Client: The target is a Christensenella ribbon-helix-helix domain protein, the antitoxin component of a toxin-antitoxin system.

Target sequence: MIQFSEQDKKFIMENFENAKDILAEQDIKKVLRVIDDLIMDKGFDVNYDLNDFGREAQRVYDSIYYNN

Starting nanobody: EVQLVESGGGVVQPGGSLRLSCAASGFTLGPQFMYWYRQAAGIERELIASISYLGKTRYVKSVKGRFTISRDNSENTMYLQMNSLRAEDTGLYYCAKLAWSGDSDDYTPESAYDYWGQGTLVTVSS

Consultant: All structures and binding outcomes here are computed predictions, not laboratory measurements.

Client: Numbering sequentially along each chain, the first trial is Phe33Thr in the nanobody. Is that variant predicted to be the better binder?

Consultant: No, predicted far worse. In CDR1, Phe33 rests against the target's Ile39, Met40 and Phe44, and with threonine no reliable binding pose emerges. A small, polar side chain probably cannot cover that hydrophobic patch. The starting nanobody remains the parent sequence.

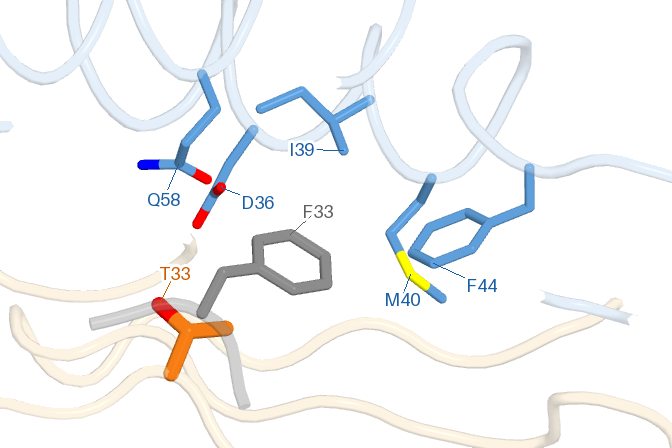
Phe33Thr near target Ile39, Met40 and Phe44, with the old side chain gray, the new one orange and target residues blue. Here and below, any dashes link polar atoms that lie close in one sampled model; the text goes by what most predictions agree on, which may be fewer bonds.

Client: Would Trp100Tyr make the binder better?

Consultant: Probably, yes. Like tryptophan, tyrosine at this CDR3 position lies against target Gln58, Arg59 and Asp62 and hydrogen-bonds to Asp62. Binder Tyr35 also gains contact with target Leu50. The smaller ring may fit more easily, though such similar contacts don't fully explain the gain. The swap joins the parent sequence.

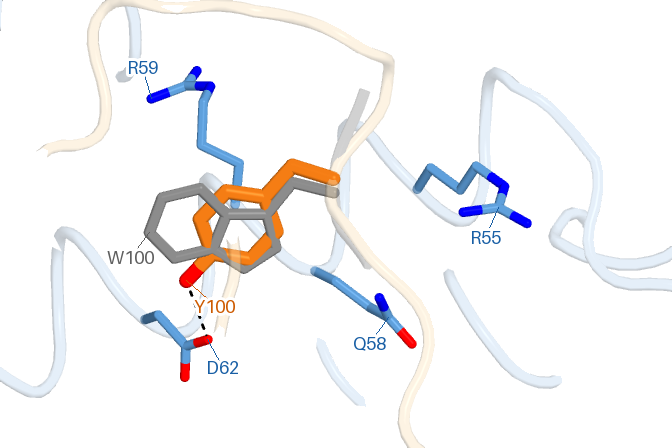
Trp100Tyr beside target Gln58, Arg59 and Asp62.

Client: Tell me whether Tyr35Asp affects how the binder binds the target.

Consultant: It seems to: predicted binding weakens sharply. Tyr35 in CDR1 touches target Phe44 and Leu50 and hydrogen-bonds to Gln58. The variant cannot be placed with confidence, plausibly because aspartate is too short for those contacts and puts a charge beside hydrophobic residues.

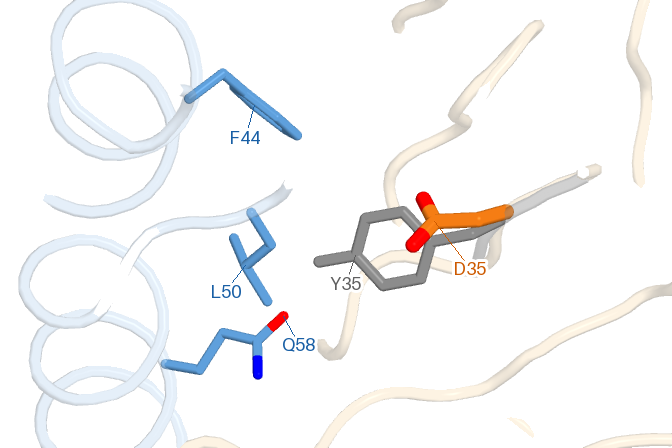
Tyr35Asp overlaid on the parent's pose, with target Phe44, Leu50 and Gln58.

Client: Is Tyr35Glu + Tyr53Ile predicted to be the better binder here?

Consultant: No, predicted much worse, with no dependable pose. Along with Tyr35, this removes the CDR2 ring that sits against target Ile39, Gln58, Tyr61 and Asp62. Binder Tyr53 also hydrogen-bonds to target Asp62 and the Gln58 backbone, and through its own backbone to Asp36. Either loss could be costly, and this trial cannot separate them.

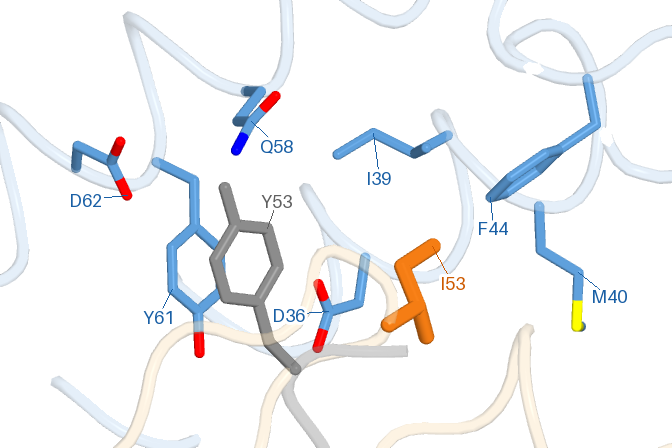
Tyr53Ile among target Asp36, Ile39, Gln58, Tyr61 and Asp62.

Client: Would Leu54Trp improve the binder?

Consultant: Probably not; it looks far worse. Leu54 in CDR2 nestles against target Arg33 and Asp36, both in a helix. Tryptophan leaves the complex without a convincing arrangement, perhaps because its broad, rigid ring doesn't fit there.

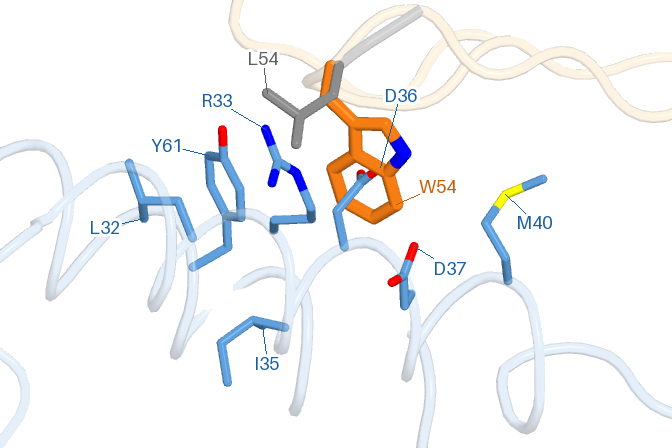
Leu54Trp overlaid on the parent's pose, near target Arg33, Asp36 and Asp37.

Client: Tell me whether Phe33Asn affects binding.

Consultant: It seems to: modelled binding is much weaker, and the pose becomes uncertain. Asparagine's amide favors water or hydrogen-bond partners, so it is probably a poor substitute for a ring against target Ile39, Met40 and Phe44.

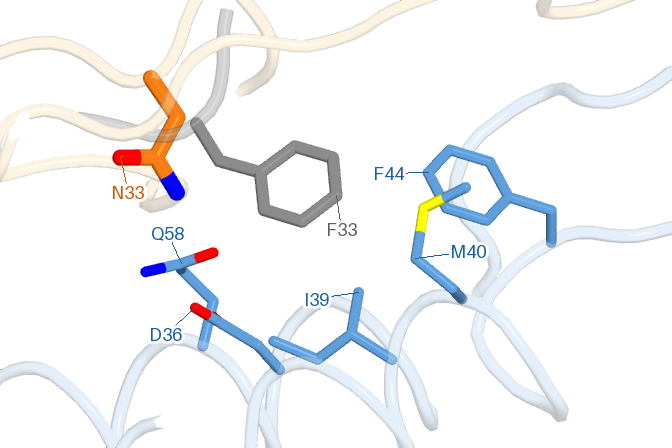
Phe33Asn facing target Ile39, Met40 and Phe44.

Client: Is the Tyr100Asp + Asp114Gly variant predicted to bind better?

Consultant: No, predicted far worse. In the parent's CDR3, Tyr100 contacts target Gln58, Arg59 and Asp62, while Asp114 forms a salt bridge with target Arg55. The variant has no trustworthy pose. Aspartate at 100 might repel target Asp62, and glycine might loosen the loop, but neither swap is tested alone.

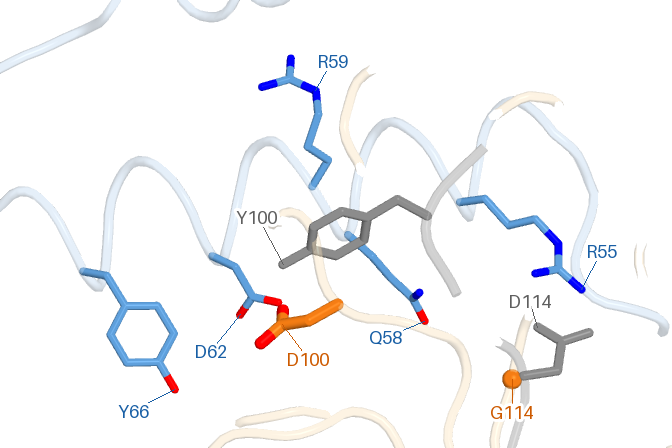
Tyr100Asp + Asp114Gly overlaid on the parent's pose, with target Arg55, Gln58, Arg59 and Asp62.

Client: Would Gln32Asn + Tyr53Phe make the binder better?

Consultant: Probably not; it looks much worse, and no clear binding mode remains. Gln32 in CDR1 hydrogen-bonds to target Tyr66, which the shorter asparagine may not reach. Phenylalanine keeps the ring at 53 but lacks the hydroxyl that likely bonds to target Asp62 and the Gln58 backbone. Both swaps are conservative, yet either or both could be responsible.

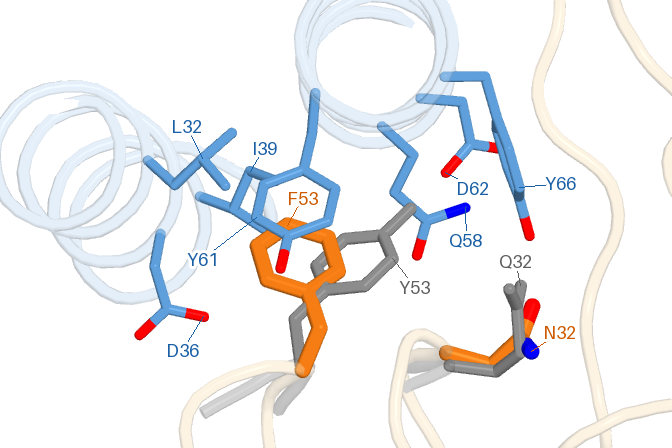
Gln32Asn + Tyr53Phe with target Gln58, Tyr61, Asp62 and Tyr66.

Client: Tell me whether Leu54Asn changes binding.

Consultant: It seems to: predicted binding falls steeply, leaving no reliable pose. Asparagine is close to leucine in size, which suggests that the contact with target Arg33 and Asp36 depends on nonpolar surface. Even charged residues have carbon stretches for a leucine to lean on.

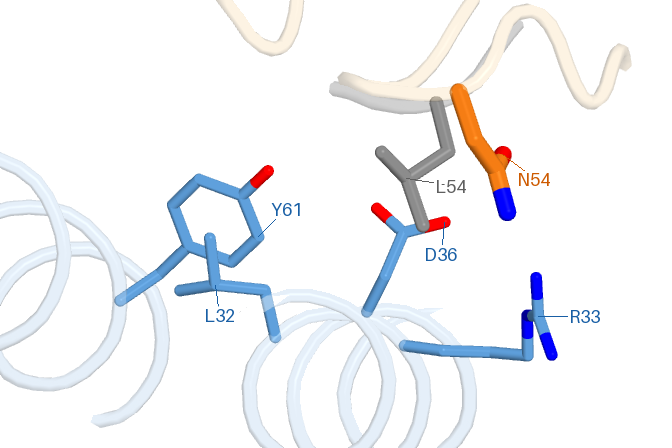
Leu54Asn overlaid on the parent's pose, near target Leu32, Arg33, Asp36 and Tyr61.

Client: Is Leu98Ile predicted to be the better binder?

Consultant: No, predicted far worse. Leu98 in CDR3 meets target Leu50, and its backbone hydrogen-bonds to target Gln58. Isoleucine is equally large and hydrophobic, yet gives no credible placement. Its branch next to the backbone may disturb the local fit.

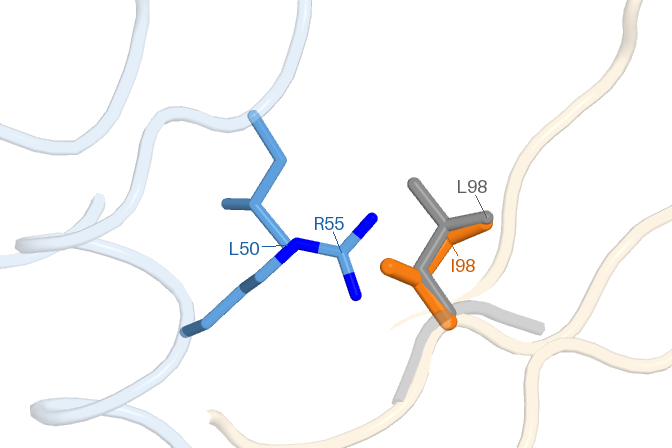
Leu98Ile beside target Leu50 and Arg55.

Client: Would Ala99Leu make the binder better?

Consultant: Probably not; it looks worse. This CDR3 position keeps its backbone hydrogen bond to target Arg55, and the larger side chain adds no contact. Binder Pro31 and Phe33 pick up target Tyr65 and Gln58 respectively, but framework Tyr37 loses its hydrogen bond to target Asp49. That loss may outweigh the gains.

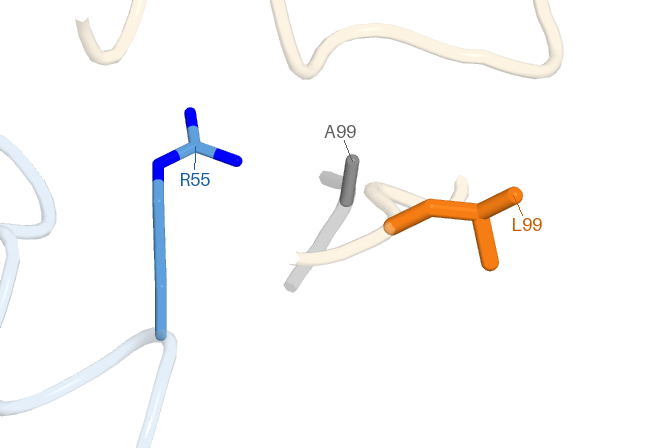
Ala99Leu next to target Arg55.

Client: Tell me whether Leu54Lys affects binding.

Consultant: It seems to: binding is expected to weaken greatly, with no settled pose. Lysine could in principle pair with target Asp36, but it also brings a positive charge near target Arg33. As with tryptophan and asparagine, losing leucine's compact hydrophobic fit is a plausible cause.

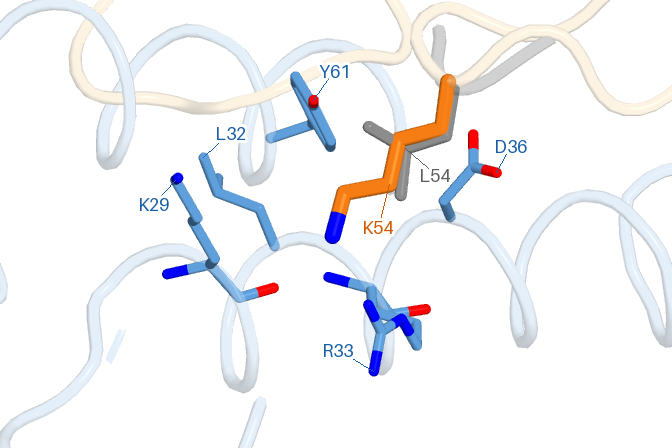
Leu54Lys overlaid on the parent's pose, near target Lys29, Arg33 and Asp36.

Client: Is the Ser101His variant predicted to bind better?

Consultant: No, predicted worse. Ser101 in CDR3 sits against target Arg55, whereas histidine only grazes Arg55 and Glu56. The bond between binder Tyr37 and target Asp49 disappears again, so the larger residue may shift how the nanobody sits. The parent sequence still carries only Trp100Tyr.

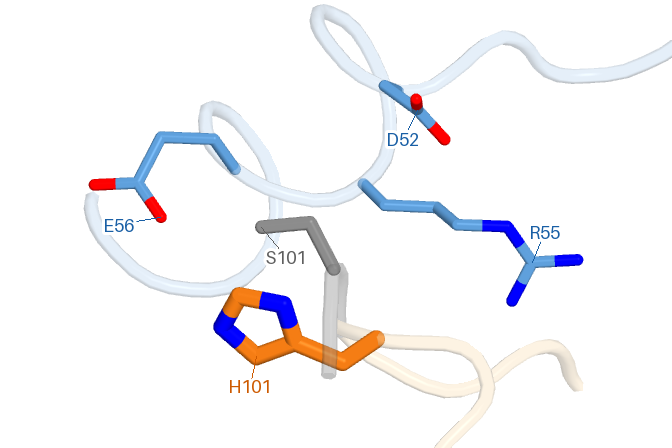
Ser101His near target Asp52, Arg55 and Glu56.

Client: Would Asp114Phe make the binder better?

Consultant: Probably, yes. This CDR3 swap trades the salt bridge with target Arg55 for glancing contact with Leu50 and Arg55. Binder Phe33, Tyr53 and Leu98 gain packing against target Gln58, Asp36 and Arg55, respectively. Meanwhile binder Tyr35 loses target Leu50, and the backbones of binder Leu98 and Ala99 lose their hydrogen bonds to the target. The benefit may come from the interface resettling, since the new ring itself touches so little. The parent sequence takes on Phe114.

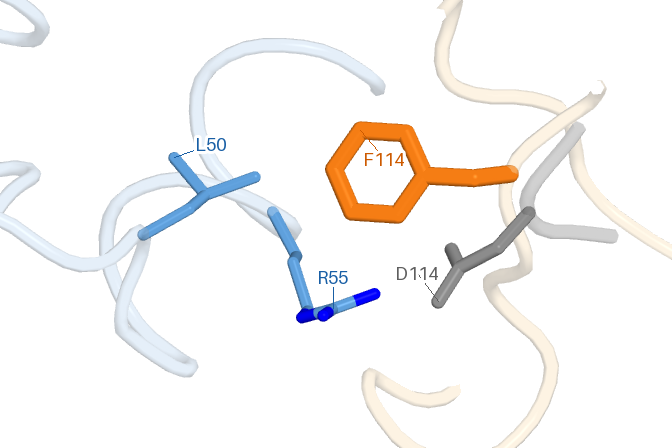
Asp114Phe beside target Leu50 and Arg55.

Client: Tell me whether Asp103Gly + Thr108Asp affects binding.

Consultant: It seems to: predicted binding improves. Neither original CDR3 residue has a steady target contact. Now the Gly103 backbone hydrogen-bonds to target Arg59, which binder Asp108 just brushes. Binder Tyr100 gains a hydrogen bond to the target's Gln58 backbone, and the backbones of binder Ser101 and Asp105 bond to target Arg59 and Gln7, respectively. Binder Tyr107 loses contact with target Glu56.

Glycine may let the loop bend around Arg59, and aspartate may complement its charge, but neither can be credited alone. Both enter the parent sequence.

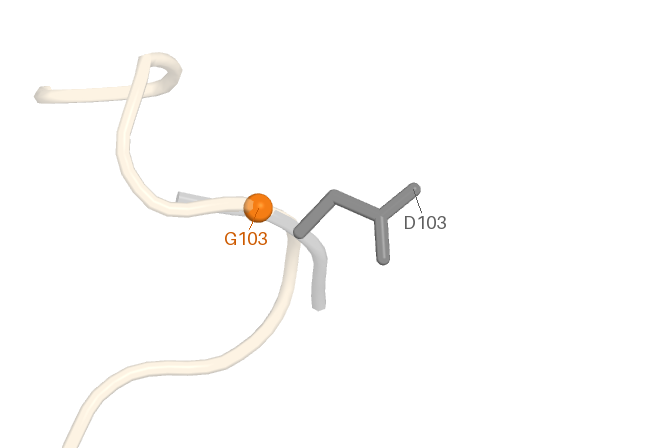
Asp103Gly, with no target residue near enough to be drawn.

Client: Is Tyr35Gly predicted to be the better binder here?

Consultant: No, predicted far worse. In the current parent, Tyr35 still lies against target Phe44 and hydrogen-bonds to Gln58. Glycine has no side chain for either role and probably leaves a cavity; no dependable pose results.

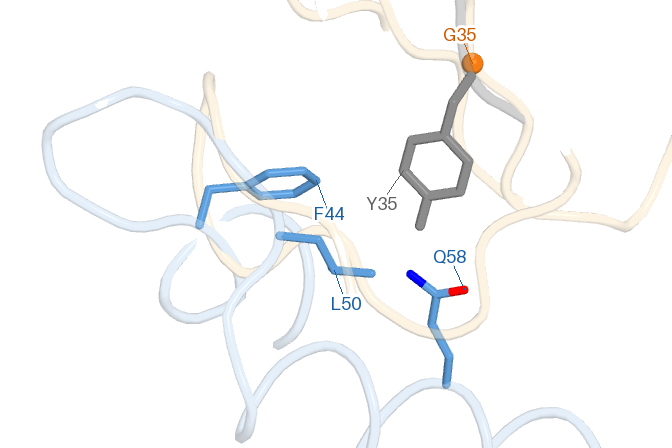
Tyr35Gly overlaid on the parent's pose, with target Phe44, Leu50 and Gln58.

Client: Would Phe33Thr make this parent sequence better?

Consultant: Probably not; it again looks far worse, without a convincing pose. Phe33 now contacts target Gln58 as well as Ile39, Met40 and Phe44. The CDR3 changes apparently cannot make up for losing that ring.

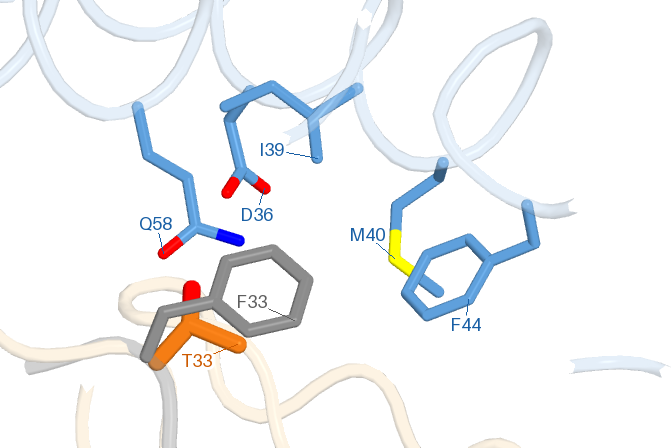
Phe33Thr overlaid on the parent's pose, with target Ile39, Met40, Phe44 and Gln58.

Client: Tell me whether Ser52Asp affects binding.

Consultant: It seems to: computed binding weakens drastically. Ser52 in CDR2 hydrogen-bonds to target Asp36 and touches Met40. Aspartate replaces a hydrogen-bond donor with a negative charge facing another, which may explain why the variant cannot be placed reliably. Serine stays.

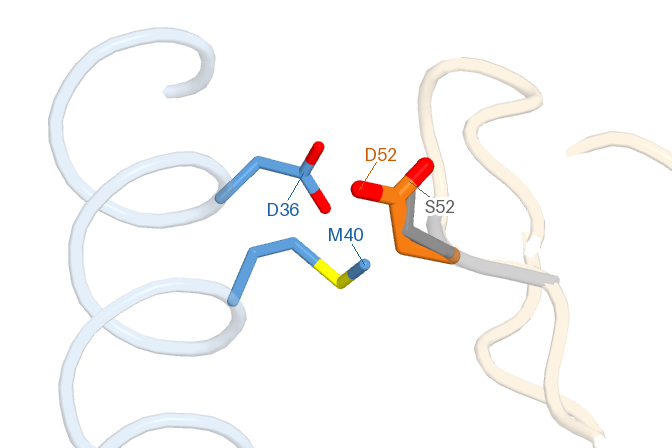
Ser52Asp overlaid on the parent's pose, beside target Asp36 and Met40.

Client: Which design comes out best overall?

Consultant: The one carrying Trp100Tyr + Asp103Gly + Thr108Asp + Asp114Phe. It is predicted to be far better than the starting nanobody, with moderate confidence in its modelled interface.

Final sequence: EVQLVESGGGVVQPGGSLRLSCAASGFTLGPQFMYWYRQAAGIERELIASISYLGKTRYVKSVKGRFTISRDNSENTMYLQMNSLRAEDTGLYYCAKLAYSGGSDDYDPESAYFYWGQGTLVTVSS

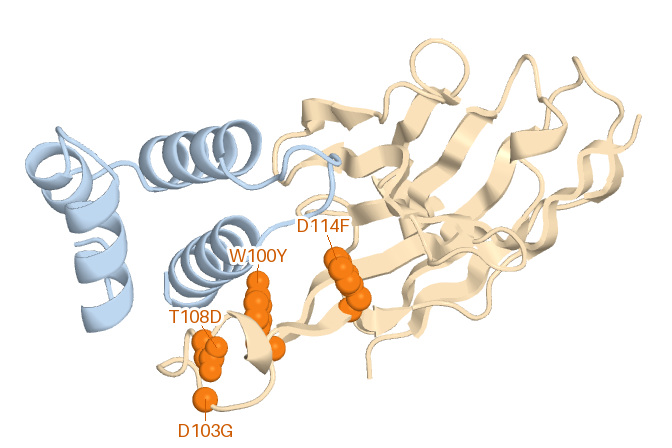
The whole final complex, with the target pale blue, the binder pale orange and side chains that differ from the start as orange spheres.

Client: What does this target want from a binder?

Consultant: The predictions favor aromatic cover for the target's Ile39, Met40 and Phe44 patch, supplied by binder Phe33 and Tyr35, with Tyr35 also bonding to target Gln58. In CDR2 they favor a small hydrogen-bond donor at 52 facing target Asp36, and leucine at 54 over bulky, polar or charged replacements. Binder Tyr53 makes extensive contacts, though it is only ever changed alongside another residue. The bond from framework Tyr37 to target Asp49 also looks worth preserving.

The predicted gains all come from CDR3: tyrosine at 100 reaching target Asp62, phenylalanine at 114 even at the cost of a salt bridge, and Gly103 together with Asp108 in a loop whose backbone engages target Arg59. The predictions argue against isoleucine at 98, larger residues at 99 and 101, removing the rings at 33 and 35, and an acidic side chain at 35 or 52.